The target was a DRBM domain-containing protein from Psathyrellaceae.

Target sequence: MPEIPVTALHNYMQNRGMLHLLSYADIPSGPCDQQVWTIQCKINGAVMGVGTGRDKQQARRLAAQQALQVIRSESH

Starting nanobody, numbered sequentially along the chain: EVQLVESGGGLVQAGGSLRLSCAASGRTFGISSFGWFRQAPGKERTFVARITWDSGSTYYADSVKGRFTISRDNAKNTVYLQMNSLKPEDTAIYYCAAFTYEPSGGLNIYWGQGTQVTVSS

Predicted complex (target, then binder):
Amino acid sequence: MPEIPVTALHNYMQNRGMLHLLSYADIPSGPCDQQVWTIQCKINGAVMGVGTGRDKQQARRLAAQQALQVIRSESH
Amino acid sequence: EVQLVESGGGLVQAGGSLRLSCAASGRTFGISSFGWFRQAPGKERTFVARITWDSGSTYYADSVKGRFTISRDNAKNTVYLQMNSLKPEDTAIYYCAAFTYEPSGGLNIYWGQGTQVTVSS
Repeated sequence: MPEIPVTALHNYMQNRGMLHLLSYADIPSGPCDQQVWTIQCKINGAVMGVGTGRDKQQARRLAAQQALQVIRSESH
Repeated sequence: EVQLVESGGGLVQAGGSLRLSCAASGRTFGISSFGWFRQAPGKERTFVARITWDSGSTYYADSVKGRFTISRDNAKNTVYLQMNSLKPEDTAIYYCAAFTYEPSGGLNIYWGQGTQVTVSS
């Protein structure tokens, strides 16, 4: 079953008591009728993932996927 | 308690290369991974590359994939960022980061002082 990145990142942070460090910045650009969204997924004050696109929710999913790849532990 | 010192920054022409180094000292036991981040003027500090300490697995931001290579020298507790095919958009202060995870679940990120990289057109 494919991972749903926003949910996976939320659960990862929640299970570690770190959800309060997670936030998203939604940055629009271009004309109102042709907006492109840049979504920054920030963890502990640093941008860990970035997604872009006209579909705001897809851009958020891309940002979350990247952030998860940055912070995911490989502990055994 | 972890100290990180970056070096290797400087001025380079577009298309050129630089190699950054990050030396870790102090309580380096327990570091899970190292990363490079960068901050351009007026922008947020943003992820560039990560290497895990145990397996050596790497992950790169899309903007640098294929041009930058992160690596590690375990004997020296040093992490490197080889930057090739540099573009003016790569101009930033580059920060080394060390990621540690507490048994209680907390994430700690230790930062270096940063090294300036300037790419002229």

All structures and binding effects described here were computed rather than measured.

The first design changed the binder's serine 32 to leucine. This CDR1 serine only grazed the target's Ser73. The complex was predicted to form far less readily, so the starting sequence remained the parent, the best design so far and the base for the next. No reliable binding pose emerged, perhaps because leucine was too bulky for the space beside Ser73.

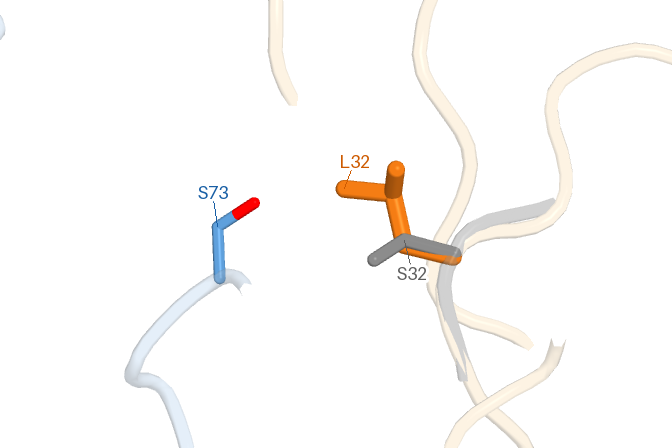
Serine 32 to leucine, overlaid on the parent's pose near target Ser73, with the old side chain gray, the new one orange and target residues blue. Dashes in these pictures mark polar contacts in a single prediction; the text counts only contacts that most of the models share.

The next design changed serine 55 to histidine in CDR2, where the serine hydrogen-bonded to the target's Glu74. It performed far worse than the parent in the prediction and was dropped. Its placement on the target was uncertain. Histidine can donate a hydrogen bond, but its ring may not have fitted where the small hydroxyl did.

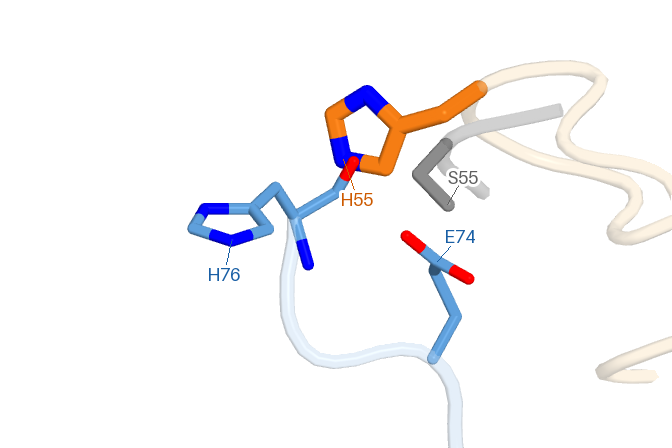
Serine 55 to histidine, with target Glu74 and His76.

The same Glu74 partner was then changed from serine 55 to threonine. This binder was expected to hold the target much more loosely, and the parent stayed. Again there was no dependable pose. Threonine keeps the hydroxyl and adds only a methyl group, which suggests that the position was sensitive to shape as well as chemistry.

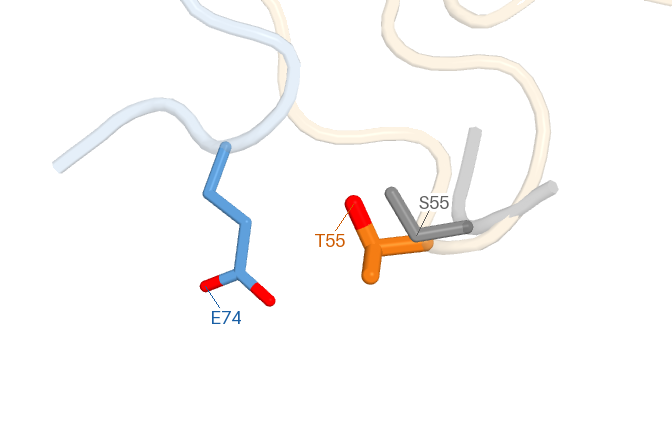
Serine 55 to threonine, with target Glu74.

Also in CDR2, tyrosine 59 to lysine replaced a ring that lay against the target's Gln66, Gln69 and Val70. Predicted binding got worse, and the substitution was discarded. Lys59 touched only Gln69, while the binder's Arg50 lost its hydrogen bond to the Arg72 backbone and Thr52 stopped packing on Glu74. A flexible, charged side chain may have suited this uncharged helical patch poorly.

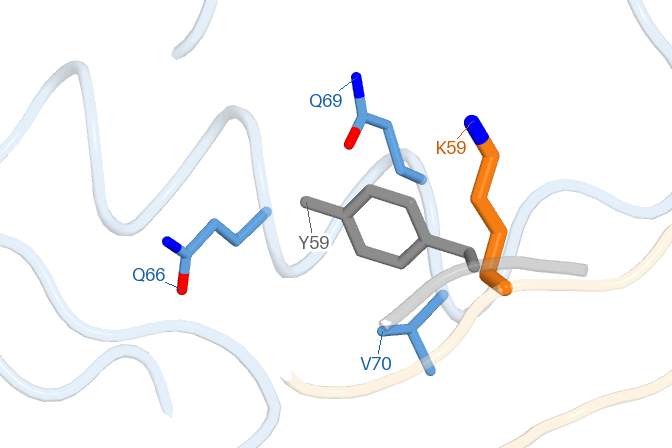
Tyrosine 59 to lysine, with target Gln66, Gln69 and Val70.

Tyrosine 59 to isoleucine replaced the same ring. The computed effect on binding was positive, and this design became the parent. Ile59 also touched only Gln69, Arg50 lost its bond to the Val70 backbone, and Thr52 again lost its packing on Glu74. The contacts did not explain the gain, though a compact hydrophobic group may have sat more comfortably against the helix.

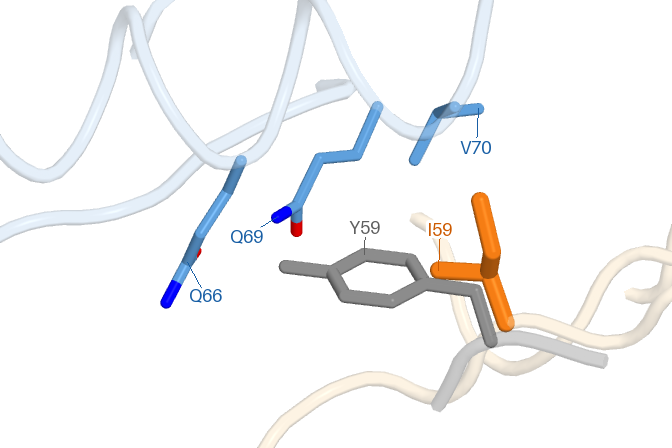
Tyrosine 59 to isoleucine, with target Gln66, Gln69 and Val70.

Arginine 50 to phenylalanine altered a CDR2 residue that packed on the target's Val70 and, in the starting design, had bonded to the backbone there. Predicted affinity decreased sharply, so Arg50 stayed. The variant had no trustworthy pose. The end of a helix exposes backbone carbonyls that favor a positive hydrogen-bond donor, which phenylalanine could not supply.

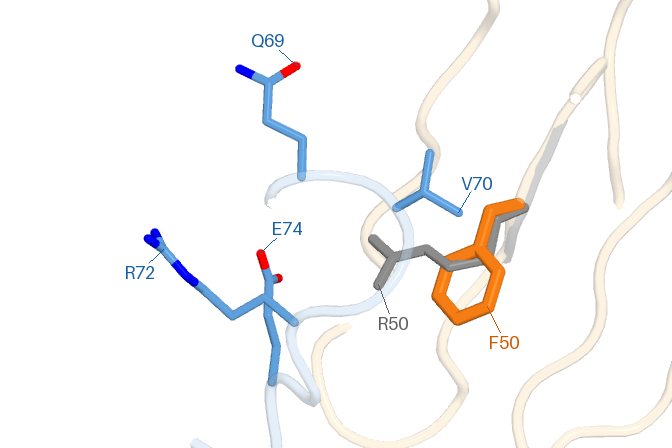
Arginine 50 to phenylalanine, overlaid on the parent's pose, with target Gln69, Val70, Arg72 and Glu74.

One design combined arginine 50 to isoleucine, serine 55 to arginine and isoleucine 109 to tryptophan. In the parent, Arg50 rested on the target's Val70, Ser55 had no stable contact, and Ile109 in CDR3 brushed Asn44 and Met48. The complex was expected to form much less readily, and none of the substitutions was kept. No pose could be assigned with confidence. Losing the donor at 50 was one plausible cause, but either larger side chain could also have interfered.

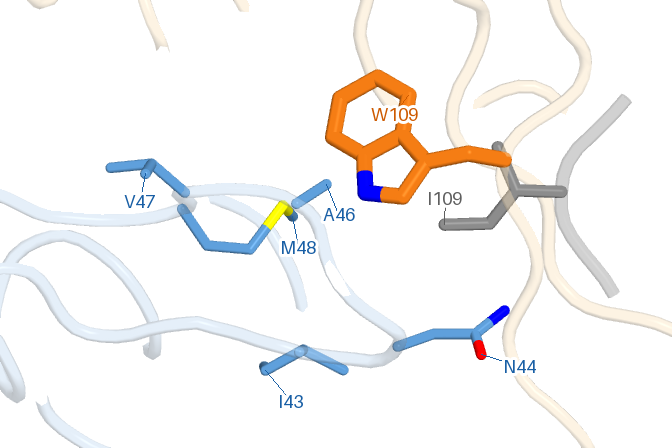
Isoleucine 109 to tryptophan, with target Ile43, Asn44, Ala46, Val47 and Met48.

In CDR3, tyrosine 101 to threonine replaced a residue that hydrogen-bonded to the target's Ile71 backbone and packed on Ser73. The variant was modelled as performing worse than the parent and was set aside. Thr101 made no lasting contact, probably because it was too short. New packing by the binder's Arg45 on Ala46 and Leu107 on Arg16 apparently did not compensate.

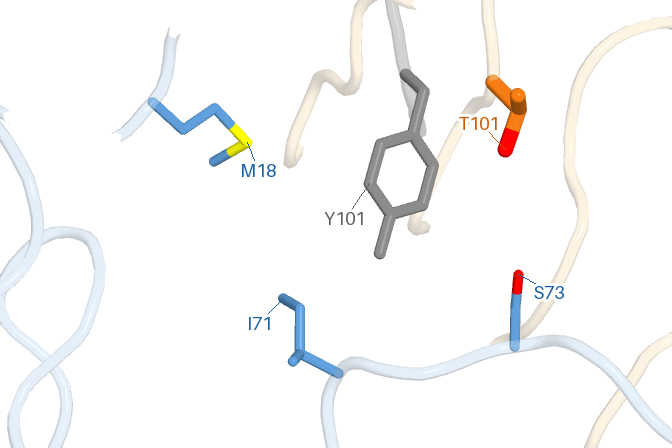
Tyrosine 101 to threonine, with target Met18, Ile71 and Ser73.

Arginine 50 to methionine, tyrosine 101 to serine and glycine 106 to alanine came together. The old residues respectively packed on the target's Val70, engaged Ile71 and Ser73, and skimmed Arg16 and Met18. The predicted hold on the target was far looser, leaving the parent unchanged. No convincing pose was found. Removing two long polar side chains could account for this, although no single substitution could be blamed.

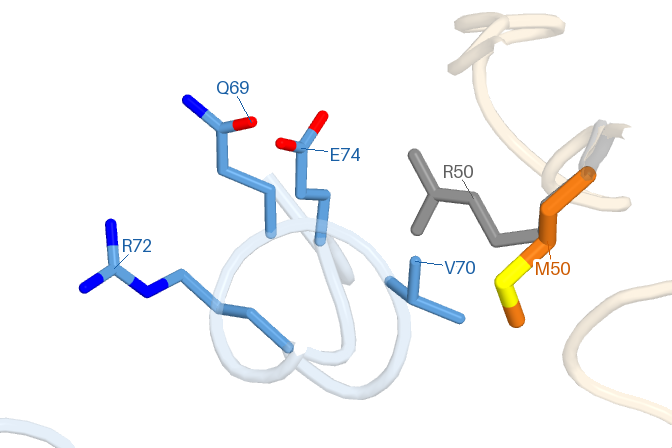
Arginine 50 to methionine, overlaid on the parent's pose, with target Gln69, Val70, Arg72 and Glu74.

Another design carried serine 32 to glycine, tyrosine 101 to leucine and serine 104 to glycine. In this parent, Ser32 hydrogen-bonded to the target's Ser73, Tyr101 engaged Ile71 and Ser73, and Ser104 had no regular partner. Computed binding got worse, and the design was not kept. Gly32 only grazed Ser73, and neither Leu101 nor Gly104 held a contact, though the binder's Arg45 gained packing on Ala46. The two lost hydrogen bonds may have contributed, as may extra loop flexibility from the glycines.

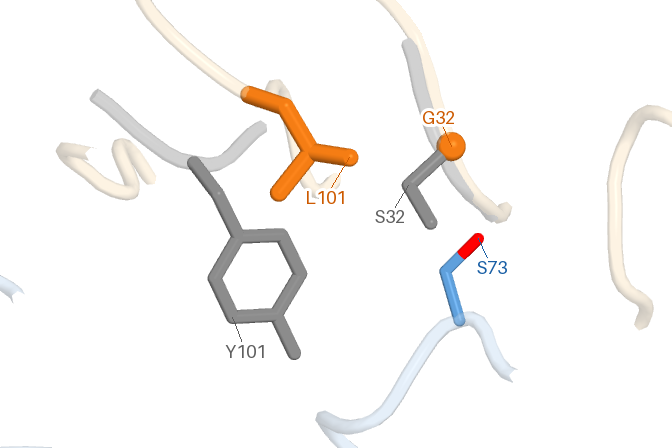
Tyrosine 101 to leucine and serine 32 to glycine near target Ser73, with the parent overlaid on the new pose.

Isoleucine 59 to valine, tyrosine 101 to leucine and glycine 105 to glutamine followed. Ile59 packed on the target's Gln69, Tyr101 met Ile71 and Ser73, and Gly105 lightly touched Arg16 and Met18. The predicted effect on binding was strongly negative, so the parent stood. The pose was unresolved. Leucine could not replace the tyrosine's hydrogen bond, and glutamine may have crowded the loop, but their effects could not be separated from the valine's.

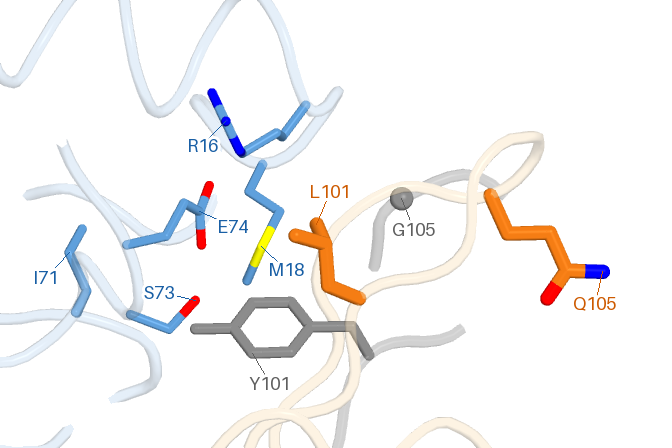
Tyrosine 101 to leucine and glycine 105 to glutamine, with target Arg16, Met18, Ile71, Ser73 and Glu74.

Leucine 107 to aspartate changed a CDR3 residue that packed on the target's Ile71. Modelled affinity decreased steeply, and Leu107 was retained. Asp107 formed a salt bridge and a backbone hydrogen bond with Arg16 and packed on Arg16 and Met18. The pose shifted, with the binder's Ile109 reaching Met18 and Tyr101 leaving Ser73. Placing a charge by this hydrophobic patch probably cost more than the new contacts returned.

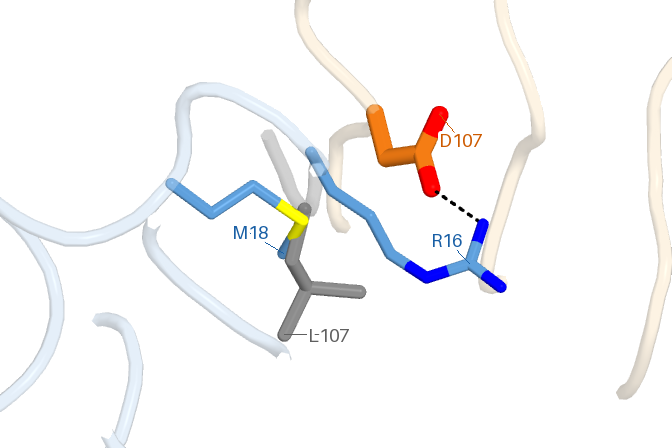
Leucine 107 to aspartate near target Arg16 and Met18, with the parent overlaid on the new pose.

Tyrosine 101 to histidine returned to the residue that met the target's Ile71 backbone and Ser73. The complex was predicted to form more readily, and this design became the parent. His101 preserved both contacts and added a hydrogen bond to the target's Tyr12. A polar ring seemed to offer the combination of reach and hydrogen bonding that threonine and leucine lacked.

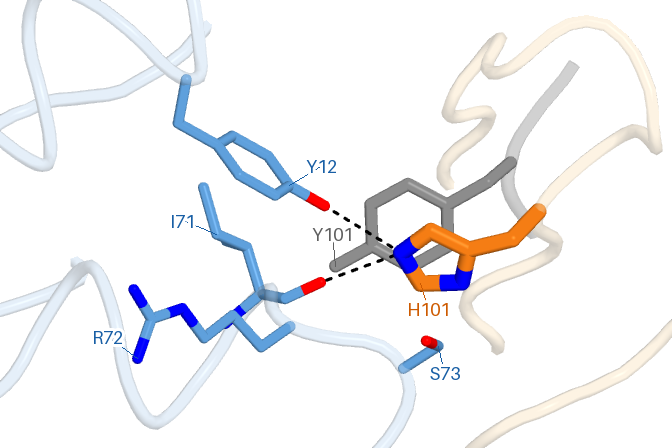
Tyrosine 101 to histidine, with target Tyr12, Ile71, Arg72 and Ser73 and the parent overlaid on the new pose.

Serine 57 to aspartate altered a CDR2 residue in faint contact with the target's Ser75. In the prediction it performed worse than the parent, which was kept. Asp57 packed on Ser75, but its negative charge may have been unwelcome near the target's Glu74.

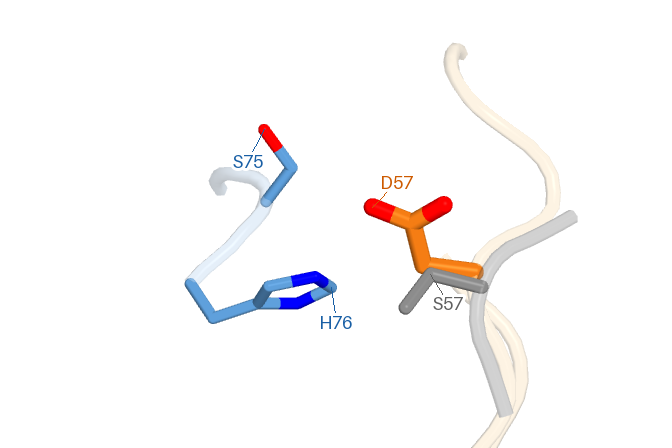
Serine 57 to aspartate, with target Ser75 and His76.

The next design joined arginine 50 to lysine, tryptophan 53 to arginine and serine 57 to aspartate. Arg50 bonded to the target's Gln69 backbone and packed on Val70, Trp53 had no consistent contact, and Ser57 grazed Ser75. This binder was expected to hold the target more tightly and became the parent. Lys50 stayed against Val70 and bonded to the backbones of Gln69, Val70 and Arg72, while the binder's Phe99 gained packing on Ile71. Arg53 just reached Ser73, and Asp57 sat near the like-charged Glu74. Lysine capping the helix was an attractive explanation, especially as Asp57 alone had been unfavorable, but neither Lys50 nor Arg53 was tested separately.

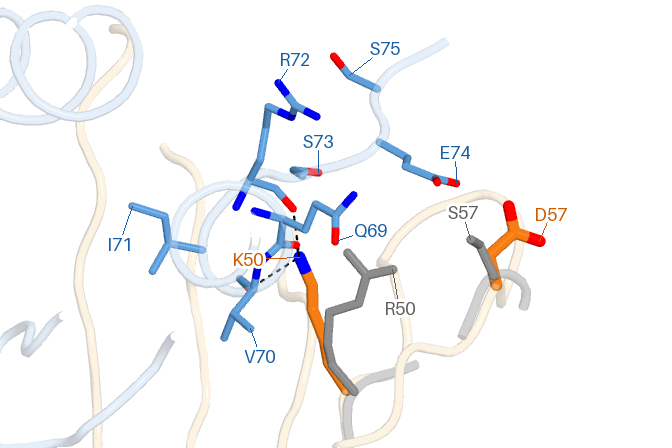
Arginine 50 to lysine and serine 57 to aspartate, with target residues Gln69 through Ser75.

Lysine 50 to leucine replaced the side chain that packed on the target's Val70 and bonded to the backbone around it. Predicted binding got much worse, and Lys50 stayed. No credible pose remained. As in every design with a nonpolar residue here, the exposed carbonyls had presumably lost their partner.

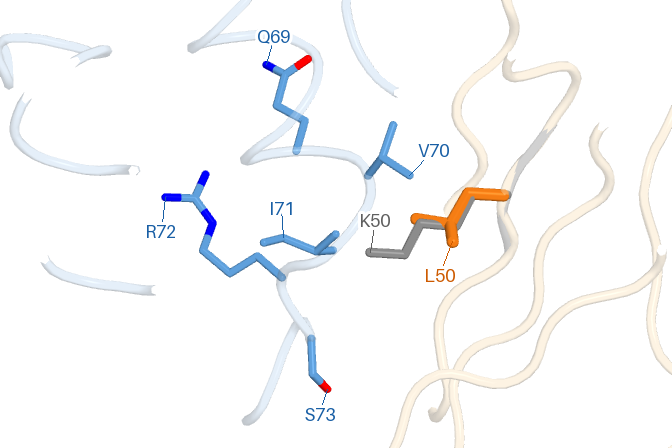
Lysine 50 to leucine, overlaid on the parent's pose, with target residues Gln69 through Ser73.

The best design overall carried Lys50, Arg53, Asp57, Ile59 and His101. Its interface was modelled with confidence, and it was predicted to bind far better than the starting nanobody.

Final sequence: EVQLVESGGGLVQAGGSLRLSCAASGRTFGISSFGWFRQAPGKERTFVAKITRDSGDTIYADSVKGRFTISRDNAKNTVYLQMNSLKPEDTAIYYCAAFTHEPSGGLNIYWGQGTQVTVSS

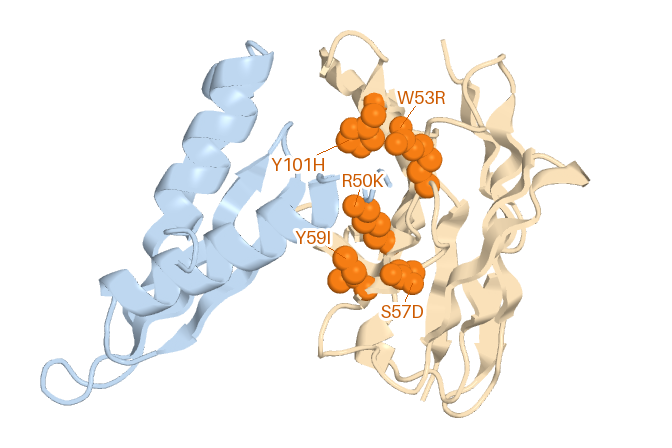
The final complex, with the target pale blue, the binder pale orange and side chains that differ from the start as orange spheres.

The final interface rested on framework residues that were never varied. The binder's Arg45 and Phe47 made backbone hydrogen bonds to the target's strand at Val47, Glu44 formed a salt bridge with Lys42, and Phe37, Phe47 and Trp111 covered Ala46 and Met48.

Around that base, the predictions favored hydrogen-bond donors for the target's backbone from Gln69 to Arg72: a positive side chain at binder position 50 and a polar ring at 101. Histidine did best at 101, although its bond to Tyr12 was absent from the final model. They also favored isoleucine at 59 against Gln69, a small serine at 55 beside Glu74, and leucine at 107 by Met18 and Ile71. They disfavored nonpolar residues at 50, short or aliphatic ones at 101, extra bulk at 32 or 55, aspartate at 57 on its own, and an acid at 107, even one that made a salt bridge.